The target is a putative zinc-binding protein from Colwelliaceae.

Target sequence: MKNNKPLVFSCSGCSHLATMANDIALTLDSDGIAEMSCISWLMAASDEKIKAKCLGRKVILIEGCGDSCSQDCLIKAGVNIDAHFNISDLGFIARSASDGSLQENSIAMAHVYAELSRLGLSTT

Starting minibinder sequence: MSAEEILEEATEAVEYMLGPGTEKSRRVIEMVKEMLEEFEKEGLSEEEMYEKARRRVGRMIVKALN

Structure prediction before any mutation:
Amino acid sequence: MKNNKPLVFSCSGCSHLATMANDIALTLDSDGIAEMSCISWLMAASDEKIKAKCLGRKVILIEGCGDSCSQDCLIKAGVNIDAHFNISDLGFIARSASDGSLQENSIAMAHVYAELSRLGLSTT
Amino acid sequence: MSAEEILEEATEAVEYMLGPGTEKSRRVIEMVKEMLEEFEKEGLSEEEMYEKARRRVGRMIVKALN
Repeated sequence: MKNNKPLVFSCSGCSHLATMANDIALTLDSDGIAEMSCISWLMAASDEKIKAKCLGRKVILIEGCGDSCSQDCLIKAGVNIDAHFNISDLGFIARSASDGSLQENSIAMAHVYAELSRLGLSTT
Repeated sequence: MSAEEILEEATEAVEYMLGPGTEKSRRVIEMVKEMLEEFEKEGLSEEEMYEKARRRVGRMIVKALN
């Protein structure tokens, strides 16, 4: 039996929205809700390795930069994304990675946690 | 950004999400103060403190909303 945690991937972009996505993924991993996988691994891995990694696992994708290469990599490998979040959909204006705010991050994190709970992908 | 400035920003975020003057807001703000004191004791730079605060305050707010 494989492990029962979802995998979470985040965006590798330069904006503070990408930083927020990464922060949320790290927090999910720290809480034991999901296992965060390295984004550089995802970008370098073959389709077969990506598919094998995700086999039998729920997949969470958190993006900060609109159309993203993380989504493209997963779709190309034939991986179903069970929960897909784009932080820009919350209405934030993209700024540099150092310009993130605690309020924006808190709003985004609360949204992701609530939606994962609704989807049955979170134990907390 | 100094610990005082981080506390001000965190307070604004907490009050926005949990309501100004609520018991939940007061509790979370106190937790933030304690967290920042621990970061300073650990010798974290201001940049490290803000990065950790960003994640931890968000988590505290999420837990308080439940």

All structures and changes in binding described here were predicted by computation, not measured.

## Step 1: Y16Q and R54Q

With Y16Q and R54Q, the binder was predicted to hold the target less firmly. Tyr16, in binder helix 1, had rested against target Gln103 and Ile107, while Arg54, in helix 3, had formed a salt bridge with target Asp23. Glutamine offers neither a ring nor a charge, so either loss could have mattered. The variant had no reliable pose, and the starting sequence remained the working design.

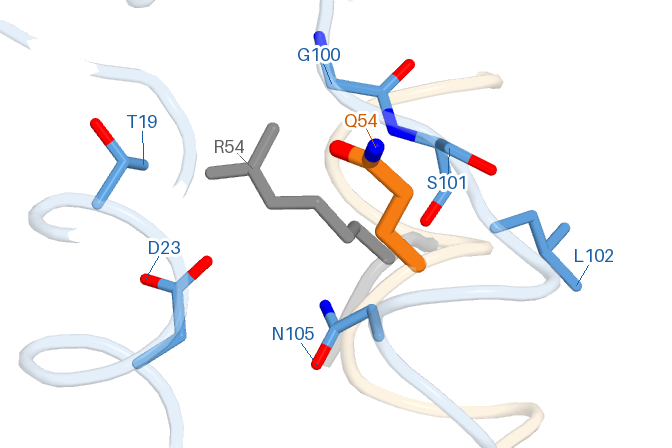
R54Q near target Asp23, Leu102 and Asn105, with the old side chain gray, the new one orange and target residues blue. The close-ups each come from a single predicted structure, whose polar contacts are dashed; a bond that most other predictions lack is treated as absent in the text.

## Step 2: R54N and R59W

The predicted effect of R54N with R59W was strongly unfavorable. Binder Arg59, also in helix 3, had lain against target Thr27 and paired with Asp31. Both changes removed a partner for a target aspartate, which may explain why no convincing complex emerged.

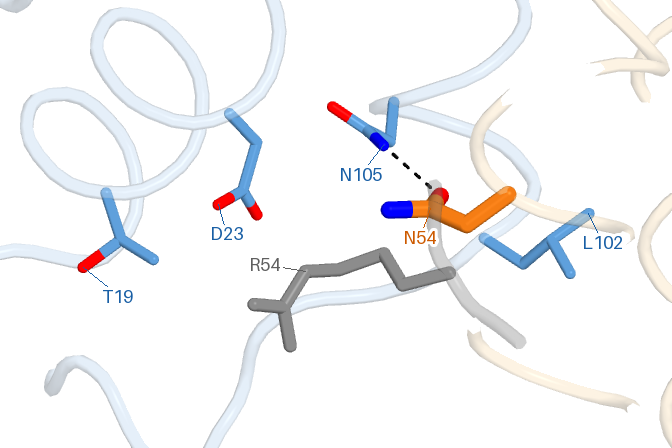
R54N beside target Thr19, Asp23, Leu102 and Asn105.

## Step 3: R54N and L65G

The R54N, L65G variant was expected to bind more weakly than the working design, and its placement was uncertain. Binder Leu65 had only grazed target Ala110, but glycine may have frayed the end of helix 3, adding to the loss of the Arg54 charge.

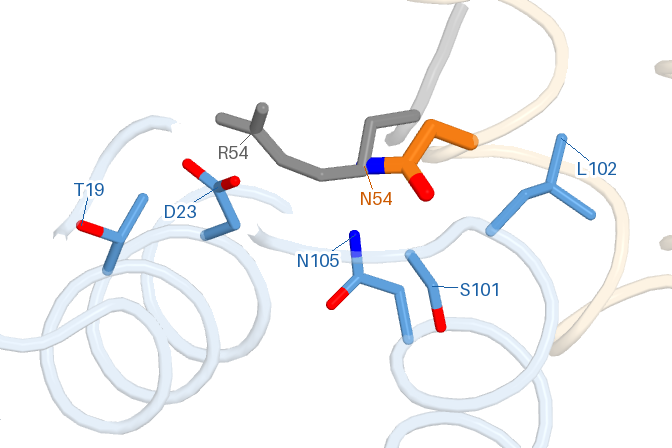
R54N with target Asp23, Ser101, Leu102 and Asn105.

## Step 4: A13N and R55W

Carrying A13N and R55W, the binder was predicted to bind less readily. Its small Ala13 had nestled against target Leu102 and Gln103, and its Arg55 had touched target Leu26 and paired with Asp23. Added bulk or lost charge could have been responsible, though no dependable pose was available to tell.

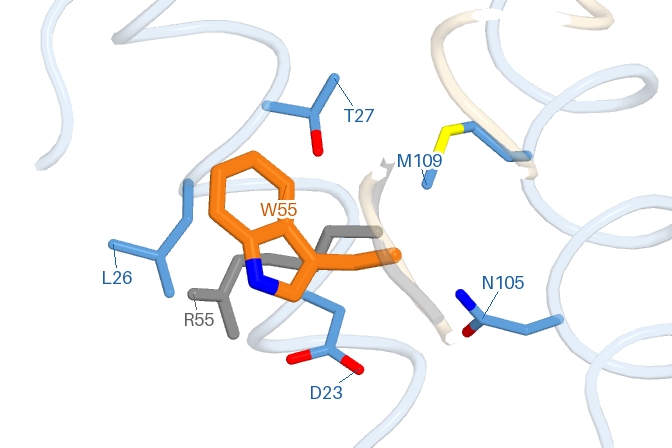
R55W near target Asp23, Leu26 and Thr27.

## Step 5: E38R and G58P

The modeled complex suggested that E38R with G58P tightened binding, and both entered the working design. Binder position 38, in helix 2, made no lasting contact before or after. Gly58 had merely brushed target Ser106 and Met109, whereas Pro58 packed against both and against Asn105. Proline often disrupts helices, but here its ring plausibly filled a gap, although it was not tested alone. The gain came even though binder Arg55 lost its salt bridge to target Asp23.

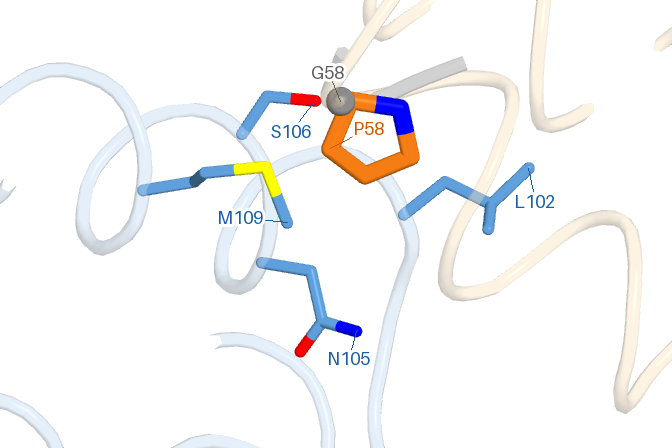
G58P among target Asn105, Ser106 and Met109.

## Step 6: M17E, R55E and V62E

With M17E, R55E and V62E, the predicted hold was far weaker, with no clear pose. Binder Met17 had covered target Ser106 and Ile107, and binder Val62 had met target Met109, Ala110 and Tyr113. Burying carboxylates on this largely nonpolar surface was probably costly, and Glu55 may have repelled target Asp23.

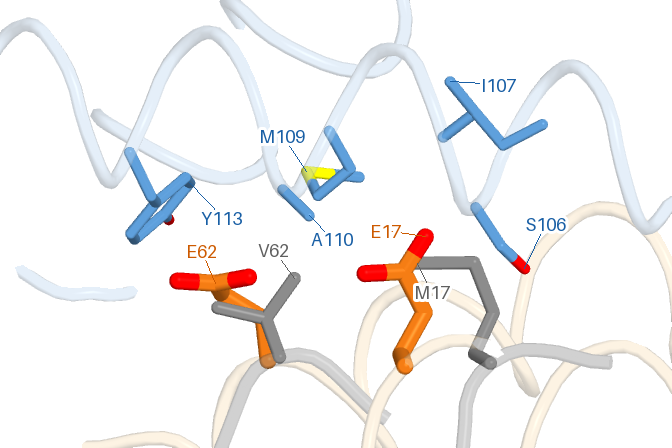
V62E and M17E with target Ile107, Met109, Ala110 and Tyr113.

## Step 7: E9R, A10K and P58E

The computed effect of E9R, A10K and P58E was highly unfavorable. In helix 1, binder Glu9 had hydrogen-bonded to the backbone of target Leu102, which binder Ala10 lightly touched. The variant could not be placed reliably, but arginine cannot stand in for glutamate as an acceptor, and long charged side chains may have fitted poorly at positions 10 and 58.

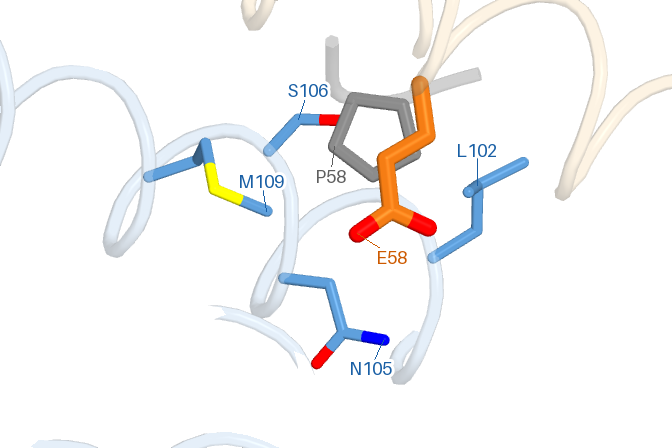
P58E near target Asn105, Ser106 and Met109.

## Step 8: A53N, R54K and V62M

The A53N, R54K, V62M variant was expected to bind much more weakly, and its pose was unresolved. Binder Ala53 had scarcely reached target Leu102. Lysine preserved the charge facing target Asp23, and methionine preserved nonpolar character near target Met109, so shape may have mattered too, unless Asn53 was the cause.

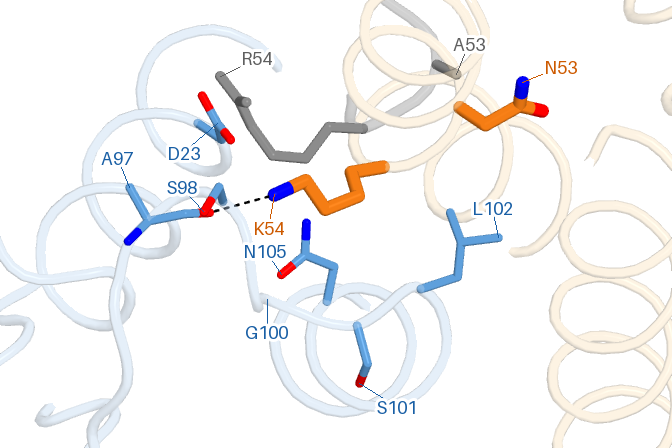
R54K and A53N with target Asp23, Leu102 and Asn105.

## Step 9: A10L and P58D

After A10L and P58D, the binder was predicted to engage the target far less readily. No trustworthy complex resulted. Binder Leu10 may have crowded target Leu102, while Asp58 put a charge where proline had packed against target Met109.

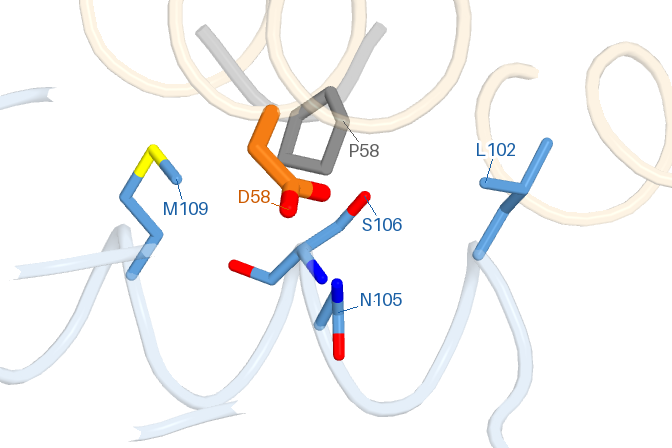
P58D, laid onto the earlier design's pose, near target Asn105, Ser106 and Met109.

## Step 10: M17L and V57Y

Modeling suggested that M17L with V57Y greatly loosened binding, leaving no well-defined pose. Branched leucine may have followed target Ser106 and Ile107 less well than flexible methionine. Binder Val57 had made no regular target contact, but a bulky tyrosine there could have disturbed the binder's own packing.

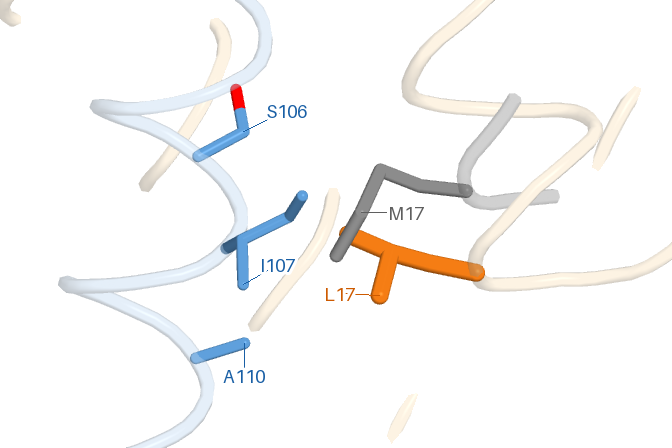
M17L beside target Ser106, Ile107 and Ala110.

## Step 11: A13E and L65I

With A13E and L65I, the modeled binder held the target less firmly. Its Glu13 added a hydrogen bond to target Gln103, while Ile65 lost the faint contact with target Ala110. Binder Tyr50 and Arg59 also gained hydrogen bonds, but Glu9 lost its bond to target Leu102, and Tyr16 left target Gln103 and Ile107. The new bonds apparently did not repay those losses.

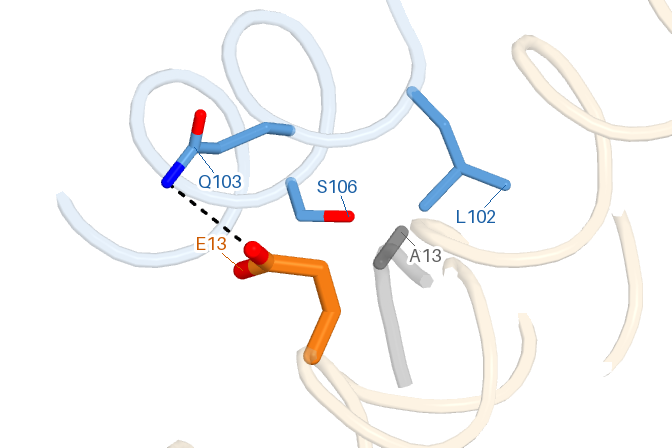
A13E near target Leu102, Gln103 and Ser106.

## Step 12: R54L and P58V

R54L with P58V had an unfavorable predicted effect. Binder Leu54 could not pair with target Asp23 and lay on Asn105 and Ser106, while binder Val58 met target Ser106, Met109 and Ala110. The binder shifted: its Glu9 and Glu12 reached target Gln103, but Ala13, Tyr16 and Met17 each lost packing. The replaced residues may therefore have helped set the binder's alignment.

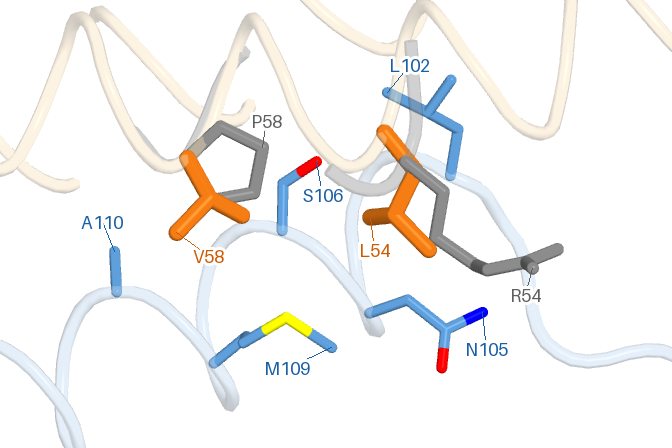
R54L and P58V near target Asn105, Ser106 and Met109, with the old binder laid onto the new pose.

## Step 13: A10K, R55H and R59K

The A10K, R55H, R59K variant was expected to bind far more weakly, and no credible pose was found. Binder Lys10 may have crowded target Leu102. Alternatively, histidine and lysine may have failed to reproduce the arginines' contacts along the target helix from Asp23 to Asp31.

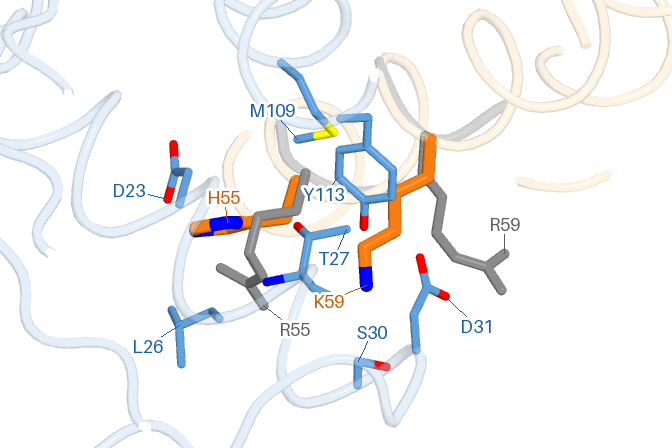
R59K and R55H, laid onto the earlier design's pose, with target Asp23, Leu26, Thr27 and Asp31.

## Step 14: E9R and I61T

Given E9R and I61T, the binder was predicted to bind much less readily. Its Arg9 only skimmed target Leu102, without glutamate's backbone hydrogen bond, and Thr61 gave up a marginal contact with target Ser106. The first loss seemed the likelier cause, though threonine could also have destabilized helix 3.

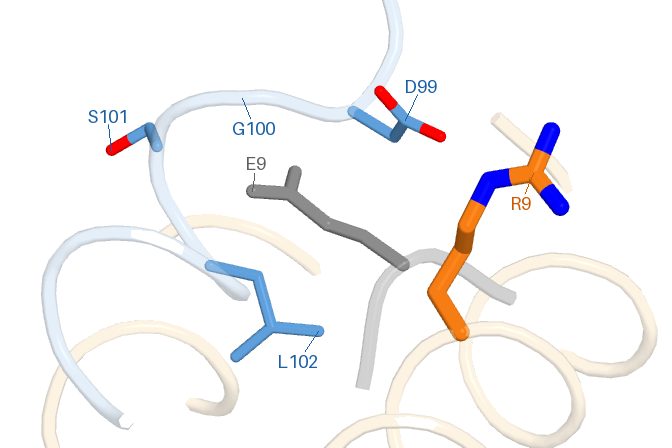
E9R beside target Gly100, Ser101 and Leu102.

## Step 15: E23P and Y50W

The modeled complex indicated that E23P with Y50W tightened binding, and both joined the working design. Binder position 23, in helix 2, had no persistent target contact in either form. In helix 3, Tyr50 had touched target Leu102 and hydrogen-bonded to the backbone of Gly100; Trp50 packed against both. Its broader ring may have outweighed the lost bond, or Pro23 may have stiffened the binder.

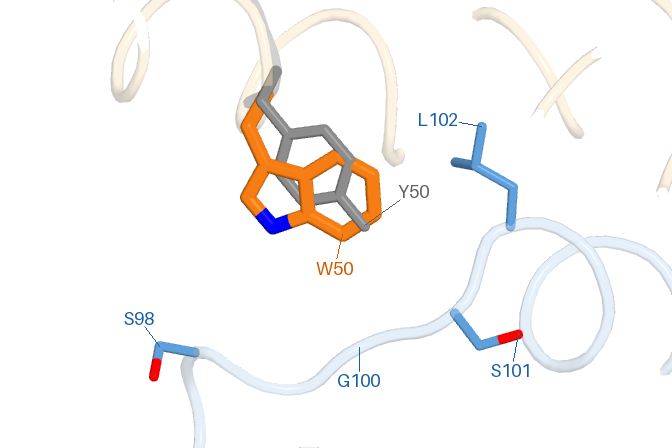
Y50W near target Gly100, Ser101 and Leu102.

## Step 16: E9D, Y16F and R55K

With E9D, Y16F and R55K, the binder was predicted to hold the target about as firmly, and the changes were not kept. Each preserved its contacts: Asp9 bonded to the backbone of target Leu102, Phe16 lay on target Gln103 and Ile107, and Lys55 lay on target Asp23 and Leu26.

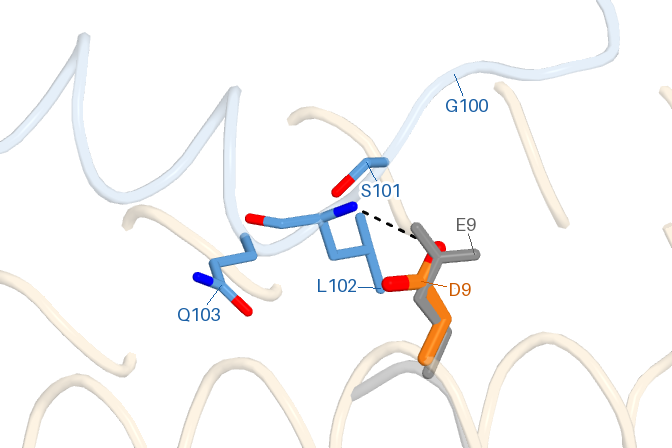
E9D with target Ser101, Leu102 and Gln103.

## Step 17: Y16F, K41R and K63T

The computed effect of Y16F, K41R and K63T was favorable, and all were kept. Binder Phe16 retained its packing on target Gln103 and Ile107, and position 41 stayed without stable contact. Thr63 gave up a salt bridge to target Asp31, while binder Arg59 gained packing on target Met109 and Tyr113. Removing a competing positive charge may have let Arg59 settle, but no single change could be credited.

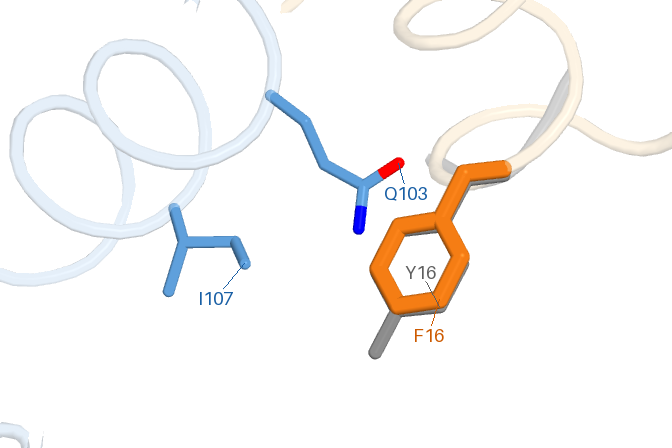
Y16F beside target Gln103 and Ile107.

## The final design

The best design combined Y16F, E23P, E38R, K41R, Y50W, G58P and K63T. It had a confidently modeled interface and was predicted to bind far better than the start.

Final sequence: MSAEEILEEATEAVEFMLGPGTPKSRRVIEMVKEMLERFEREGLSEEEMWEKARRRVPRMIVTALN

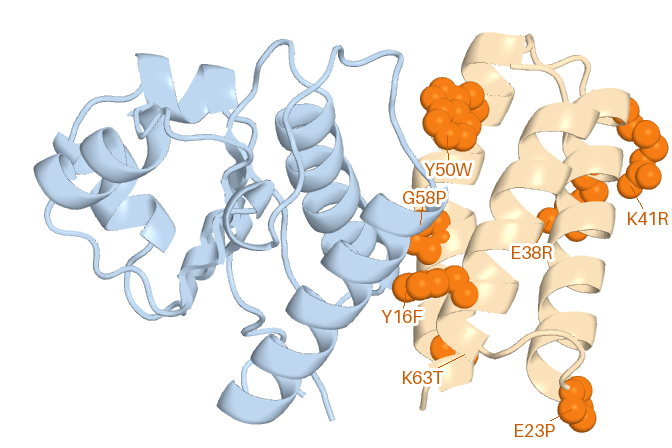
The final complex, with the target pale blue, the binder pale orange and side chains that differ from the start as orange spheres.

## What the predictions favored

Because changes always came in groups, these preferences are inferences. In binder helix 1, the predictions favored a carboxylate at position 9 for the backbone of target Leu102, small residues at 10 and 13, and an aromatic ring at 16 with methionine at 17 over target Ile107.

In helix 3, they favored tryptophan at 50 against target Gly100 and Leu102, proline at 58 against target Asn105, Ser106 and Met109, and valine at 62 against target Met109, Ala110 and Tyr113. Arginines at 54 and 59 paired with target Asp23 and Asp31, while position 55 accepted arginine or lysine.

The predictions argued against replacing binder Arg54 or Arg59, reversing the charge at 9, enlarging 10 or 13, and placing acidic side chains at 17, 58 or 62.